Designing a nanobody against a Staphylococcus iron chaperone

The target, a Staphylococcus iron chaperone: METFEDFLETIEKPEHREKFKNVIEKLLADYPELTLEIKWNQPMLLLKENGTFILGFSKAKPHFAVAPEKYTRDYFDEDIKKAGYQTTKMFMKIKWTEEVNYDLLHRMIDKNIEDKKDTTKFWREK

The starting nanobody: ELQLVESGGGLVQAGGSLTVSCAASGFDFDDSILHWSRQAPGKERELVATILLDGYTFYADTVKGRFTISRDNAKNTLYLQMNSLKPEDTAMYYCARFDFFEVRFDYWGQGTQVTVSG

A model of the two together, with the target as the first chain:
Amino acid sequence: METFEDFLETIEKPEHREKFKNVIEKLLADYPELTLEIKWNQPMLLLKENGTFILGFSKAKPHFAVAPEKYTRDYFDEDIKKAGYQTTKMFMKIKWTEEVNYDLLHRMIDKNIEDKKDTTKFWREK
Amino acid sequence: ELQLVESGGGLVQAGGSLTVSCAASGFDFDDSILHWSRQAPGKERELVATILLDGYTFYADTVKGRFTISRDNAKNTLYLQMNSLKPEDTAMYYCARFDFFEVRFDYWGQGTQVTVSG
């Protein structure tokens, strides 16, 4: 898999595909300092300045999954629950039928950018 | 404790078939993105196949149409069915969990050797 369009084609339902595309496009518009890359067959938002991981995505039949790294997922755990989303150790899961909470997504991104602006590593070290 | 144990490798003739397995424990297998990779002597590790949470699969161009990744969540086992094997498929095969937390070599098993002759 080489492109974001290749990933979009894996999403069976057109309305889910359009919703996911719109989420990514909005986040890229809100954060010009981020770039979208496919790594390990998954779409990822990276910080342009240093190439570090900021936010990752995957999909399943009932939802898409958002991966902000474990530290940030844990940091926002109560906010994720208050937003009504299911979680795992690594993921916040947003059902295709649920509204996307962009305030929460922005806060996760803001935290990761601030925490990782001076790093030379792709992942958090702690 | 996370453990990944590959098995089922061996010597096979070109054009033959082989299935390798990966027994997994210590993590939520059902909620994991899983991969097969391989490393031939003197080469970098190559991502061979990926299976997503919903069972959707991806393959490297070098194996597309010949290899099939699958998972059995009841047995916590990942599989790679390899058909129409070629000498260039000779490598150590590793399973791995991709979890957006960390990918380290200590999360990879010892690997299983596949050798294709002829």

The site spans target strands carrying Q42, M44 and K93 and loops carrying W40, N41, M90, F91 and W123. The nanobody's CDR3 loop lays F98 and F100 on a largely hydrophobic patch around M44, while CDR1 and CDR2 meet more polar surroundings. Numbering is sequential along each chain rather than by an antibody scheme. Every structure and binding outcome here is a computed prediction, not a measurement.

Does the F101Y/V103Y design hold the target more tightly? Seemingly not; its predicted grip stays similar. In CDR3, Y101 keeps the target's K70 and M90 and adds K89, while Y103 rests against the target's W123, which valine only grazed. The added contact brings no evident benefit, so the starting nanobody remains the parent sequence, the best so far and the base for further swaps.

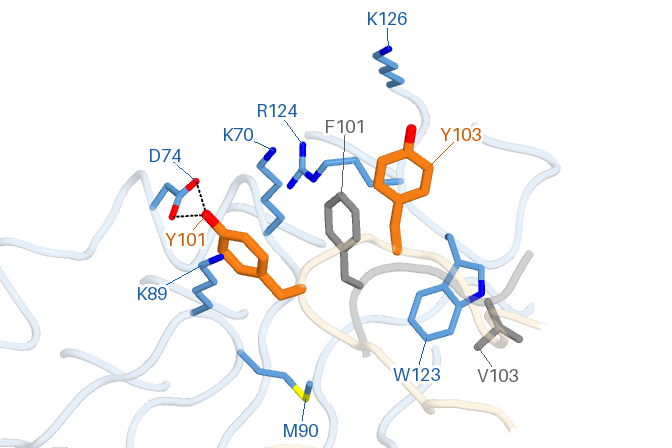
F101Y/V103Y near target K70, K89, M90 and W123, with old side chains gray, new ones orange and target residues blue. The close-ups each come from a single predicted structure, whose polar contacts are dashed; only those that persist from model to model count as bonds in the text.

Suppose D31E/T50A/F101I is introduced: what happens to binding? It is predicted to weaken, and the swaps are dropped. In the parent sequence, D31 of CDR1 forms a salt bridge with target K93, T50 of CDR2 hydrogen-bonds to target N41, and F101 lies against target K70 and M90. Alanine cannot make that hydrogen bond, which may contribute, but the design cannot be placed reliably on the target.

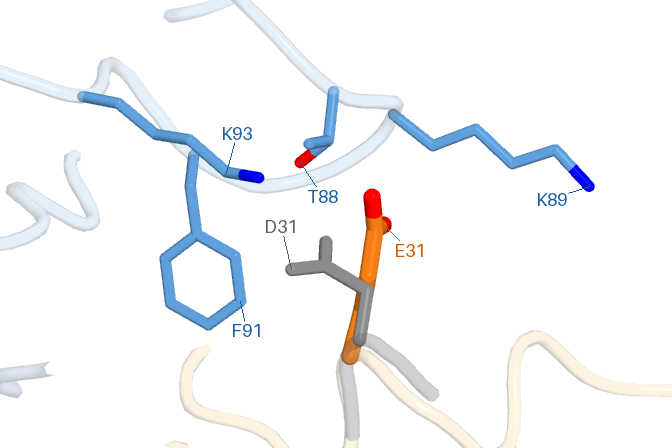
D31E near target T88 and K93.

Is F58Y/F101E predicted to bind more strongly? Yes, and it becomes the parent sequence. In CDR2, Y58 stays against target M1 and T10, leaves N41 and gains a hydrogen bond to T10, which phenylalanine's ring cannot offer. E101 loses target M90 but remains beside K70, where a negative charge may suit. Either swap could be responsible.

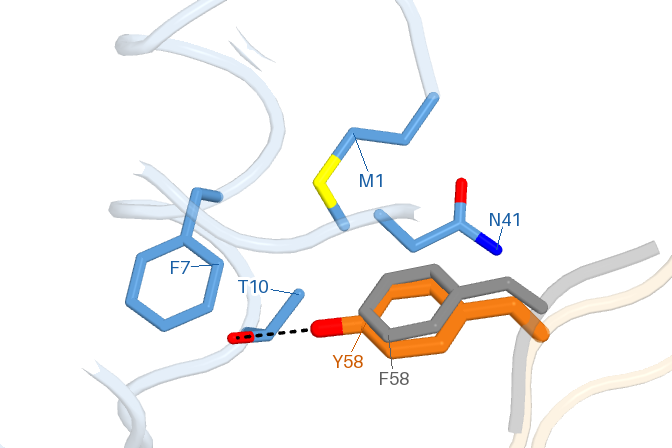
F58Y near target M1, T10 and N41.

How does D54Y/F98Y/E101Y affect recognition of the target? Predicted recognition suffers greatly, so the parent sequence stays. The swaps alter D54, beside target A60, E101, beside target K70, and F98, nestled among target W40, Q42, M44 and W123. A hydroxyl may fit poorly in that last, mostly nonpolar setting, though no dependable pose is available to check.

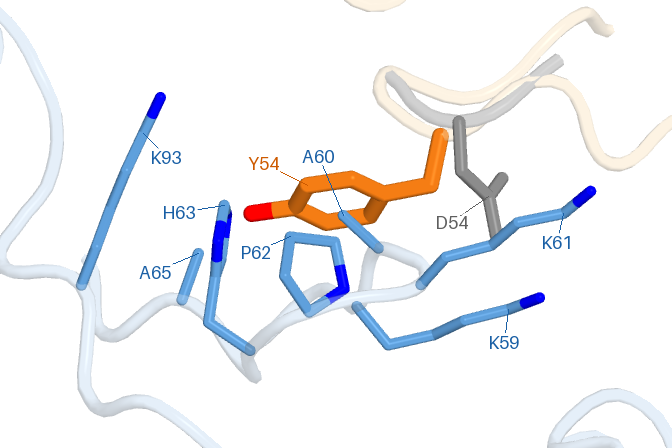
D54Y, overlaid on the parent's pose, near target K59, A60 and K61.

After F98R/E101M, does binding go down? Yes, it is predicted to fall sharply, and neither swap is kept. The new contacts are uncertain. Arginine plausibly brings an unwelcome charge to the patch around target W40 and M44 that F98 occupied, while methionine removes the acid next to target K70.

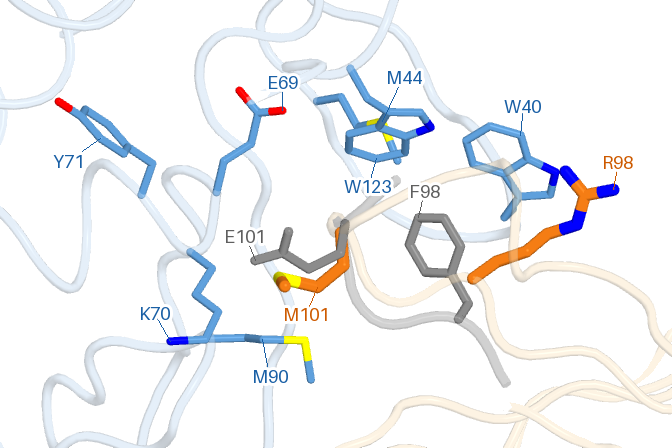
F98R/E101M near target W40, M44, K70 and W123.

Does D31W/L52V grip the target more tightly? Seemingly not; its modelled grip loosens greatly, and it is set aside. Tryptophan forfeits D31's salt bridge to target K93 and may be too bulky here. L52 in CDR2 only brushed target Q42, S58 and K59, but with no trustworthy pose, its swap cannot be cleared of blame.

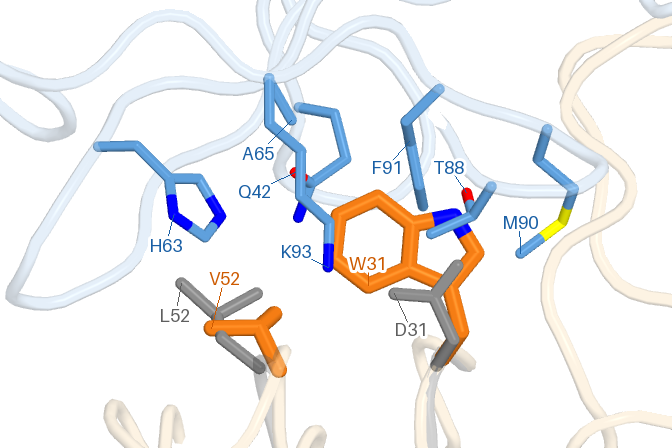
D31W/L52V, overlaid on the parent's pose, near target Q42, H63, T88 and K93.

Suppose D31Y/E101F is introduced: how does binding change? It is expected to improve, and this becomes the parent sequence. Y31 trades aspartate's salt bridge to target K93 and hydrogen bond to T88 for a hydrogen bond to H63, while lying against H63, T88, F91 and K93. The restored F101 regains target M90. Both rings probably cover more surface than the acids did, though their shares cannot be separated.

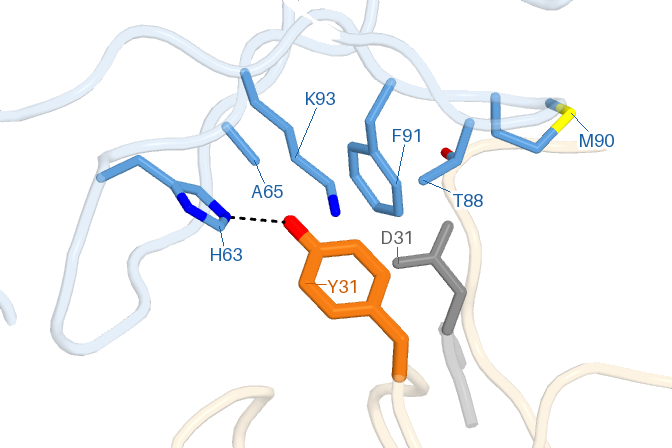
D31Y near target H63, T88, F91 and K93.

Is Y58W/E102R/F105L predicted to bind more strongly? Yes, it appears to, and all three swaps join the parent sequence. W58 sits against target M1 and N41, without the hydrogen bond that Y58 makes to M1's backbone in the preceding parent's model. In CDR3, E102 only skimmed target W123, whereas R102 reaches target E125, suggesting a favorable pairing of charges. Position 105 has no lasting target contact before or after.

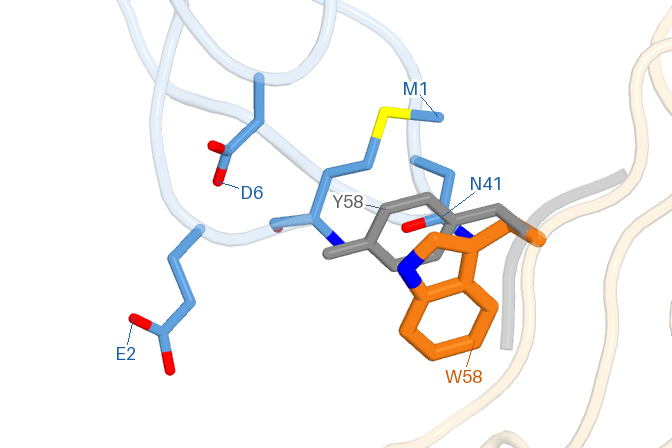
Y58W near target M1 and N41.

What does L53F/W58Y do to recognition? It suffers badly in the prediction, and the parent sequence stands. In CDR2, L53 lay along target S58, K59 and A60, whereas F53 meets S58 and F91, and the neighboring binder residue D54 loses its packing against K59. Y58 keeps target M1 and N41 and adds T10. The looser fit around K59 may be costly, as may the smaller ring at 58.

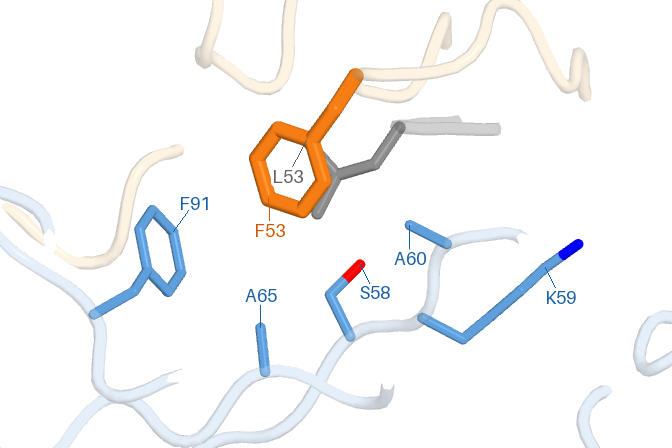
L53F near target S58, K59, A60 and F91.

Does binding drop after Y31F/Y56K? Yes, predicted binding drops steeply, and the design is discarded. Phenylalanine lacks the hydroxyl for Y31's hydrogen bond to target H63, and lysine replaces a CDR2 ring resting on target T10 with a flexible, charged chain. Either loss could matter, as the model settles on no clear arrangement.

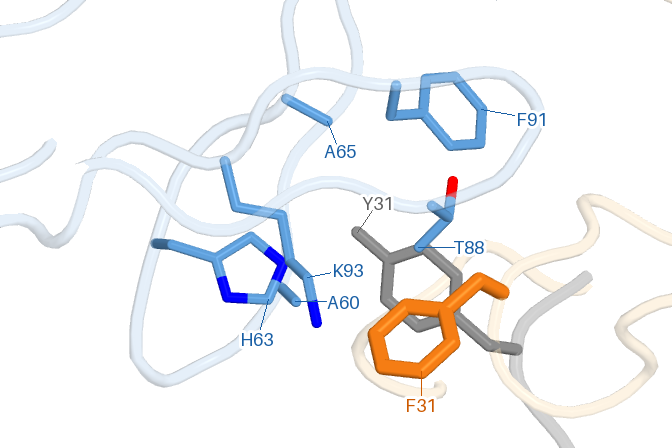
Y31F near target H63, T88, F91 and K93.

Does L53Q/F98T/R102M hold on more firmly? Seemingly not; its computed hold is far weaker, and the parent sequence is unchanged. Its placement is uncertain, but threonine is probably too small to span target W40, M44 and W123 as F98 does. Glutamine also replaces leucine's nonpolar surface beside target A60, and methionine removes the positive charge near target E125.

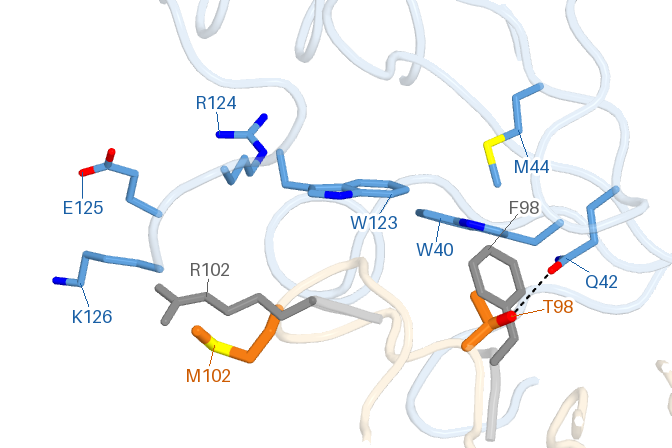
F98T/R102M near target W40, M44, W123 and E125.

Suppose the binder carries I33L/T50D: what happens then? Binding is predicted to weaken greatly, so both swaps are left behind. L33 in CDR1 still touches target Q42, and D50 still hydrogen-bonds to target N41. The only loss is between binder L53 and target K59, so the contacts do little to explain so large a decline.

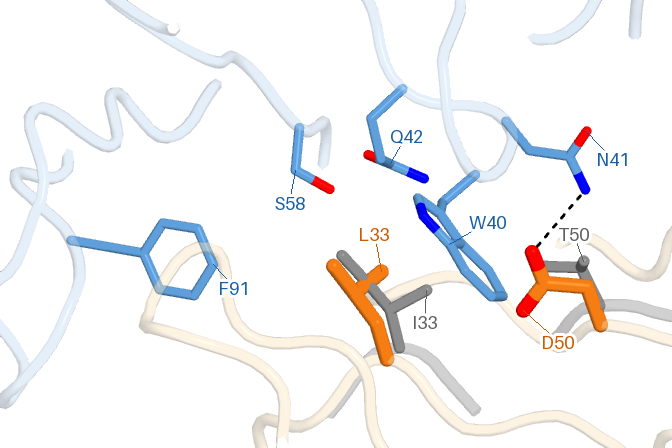
I33L/T50D near target W40, N41 and Q42.

Is Y56E/W58Y predicted to bind more strongly? No, it appears far weaker and is not kept. E56 merely grazes target T10 and K59, where tyrosine rested firmly on T10. Y58 retains target M1 but loses N41, and binder D99 parts from target M90. Reduced aromatic cover from CDR2 is a plausible cause.

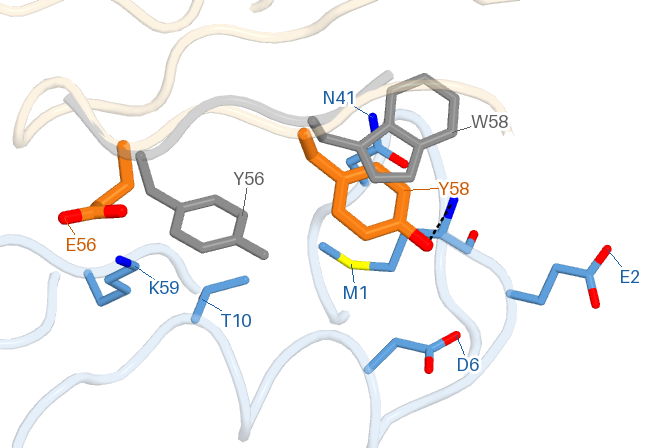
Y56E/W58Y near target M1, T10, N41 and K59.

How well does the binder recognize the target after I33M/T50A? Far less well by the prediction, so the parent sequence remains. Alanine removes the hydroxyl that T50 offers target N41, and flexible methionine replaces the branched isoleucine against target Q42. Both may unsettle the fit, although the modelled complex is too uncertain to show it.

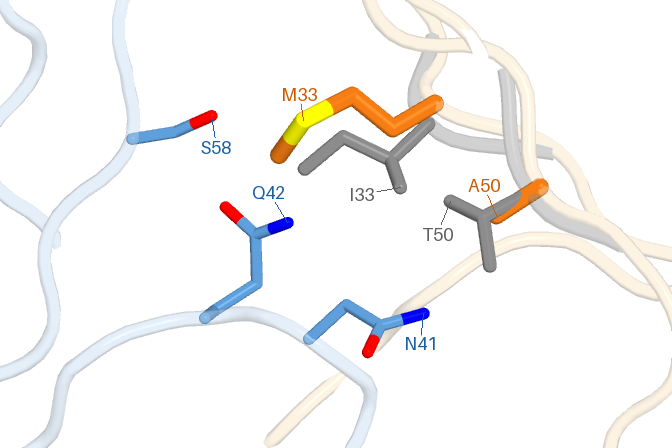
I33M/T50A, overlaid on the parent's pose, near target N41, Q42 and S58.

After L52D/W58V/R102K, does binding go down? Yes, by a large predicted margin, and the swaps are rejected. No reliable pose emerges. Valine probably cannot cover target M1 and N41 as tryptophan does, and aspartate puts a charge where L52 made only light contact. Lysine preserves the positive charge that faced target E125.

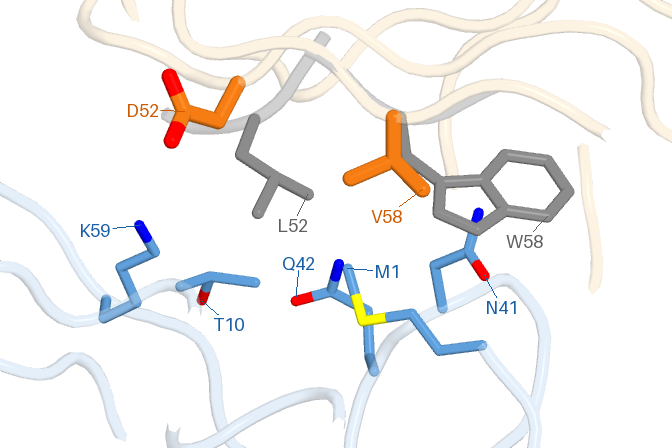
L52D/W58V near target M1, T10, N41, Q42 and K59.

The best design overall carries D31Y/F58W/E102R/F105L, has a confidently modelled interface and is predicted to bind far better than the start: ELQLVESGGGLVQAGGSLTVSCAASGFDFDYSILHWSRQAPGKERELVATILLDGYTWYADTVKGRFTISRDNAKNTLYLQMNSLKPEDTAMYYCARFDFFRVRLDYWGQGTQVTVSG

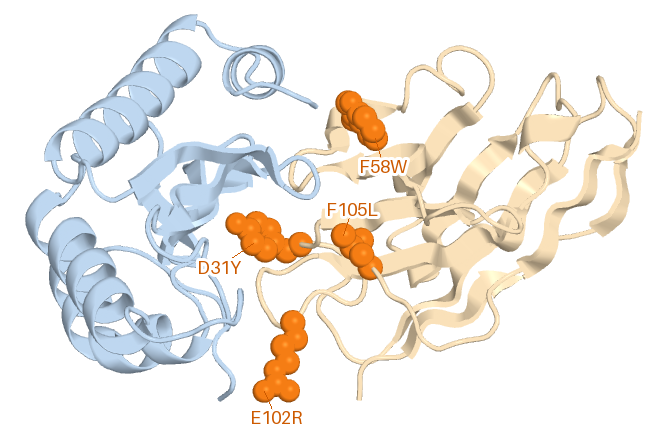
The whole final complex, with the target pale blue, the binder pale orange and side chains that differ from the start as orange spheres.

What does this target want from a binder? The predictions favor an aromatic CDR3 core, with F98 and F100 on the patch around target M44 and W123. Position 101, beside target K70, seems more tolerant, and arginine at 102 may complement target E125. In CDR1, they favor tyrosine at 31, offering both a ring and a hydrogen bond to target H63, and isoleucine at 33. In CDR2, they favor threonine at 50 by target N41, L53 and D54 along target K59, and large rings at 56 and 58 over target T10 and M1.

They disfavor designs that replace F98, T50, L52, L53 or Y56, shrink W58, or put tryptophan or phenylalanine at 31. Because every design combines swaps, each of these preferences is an inference.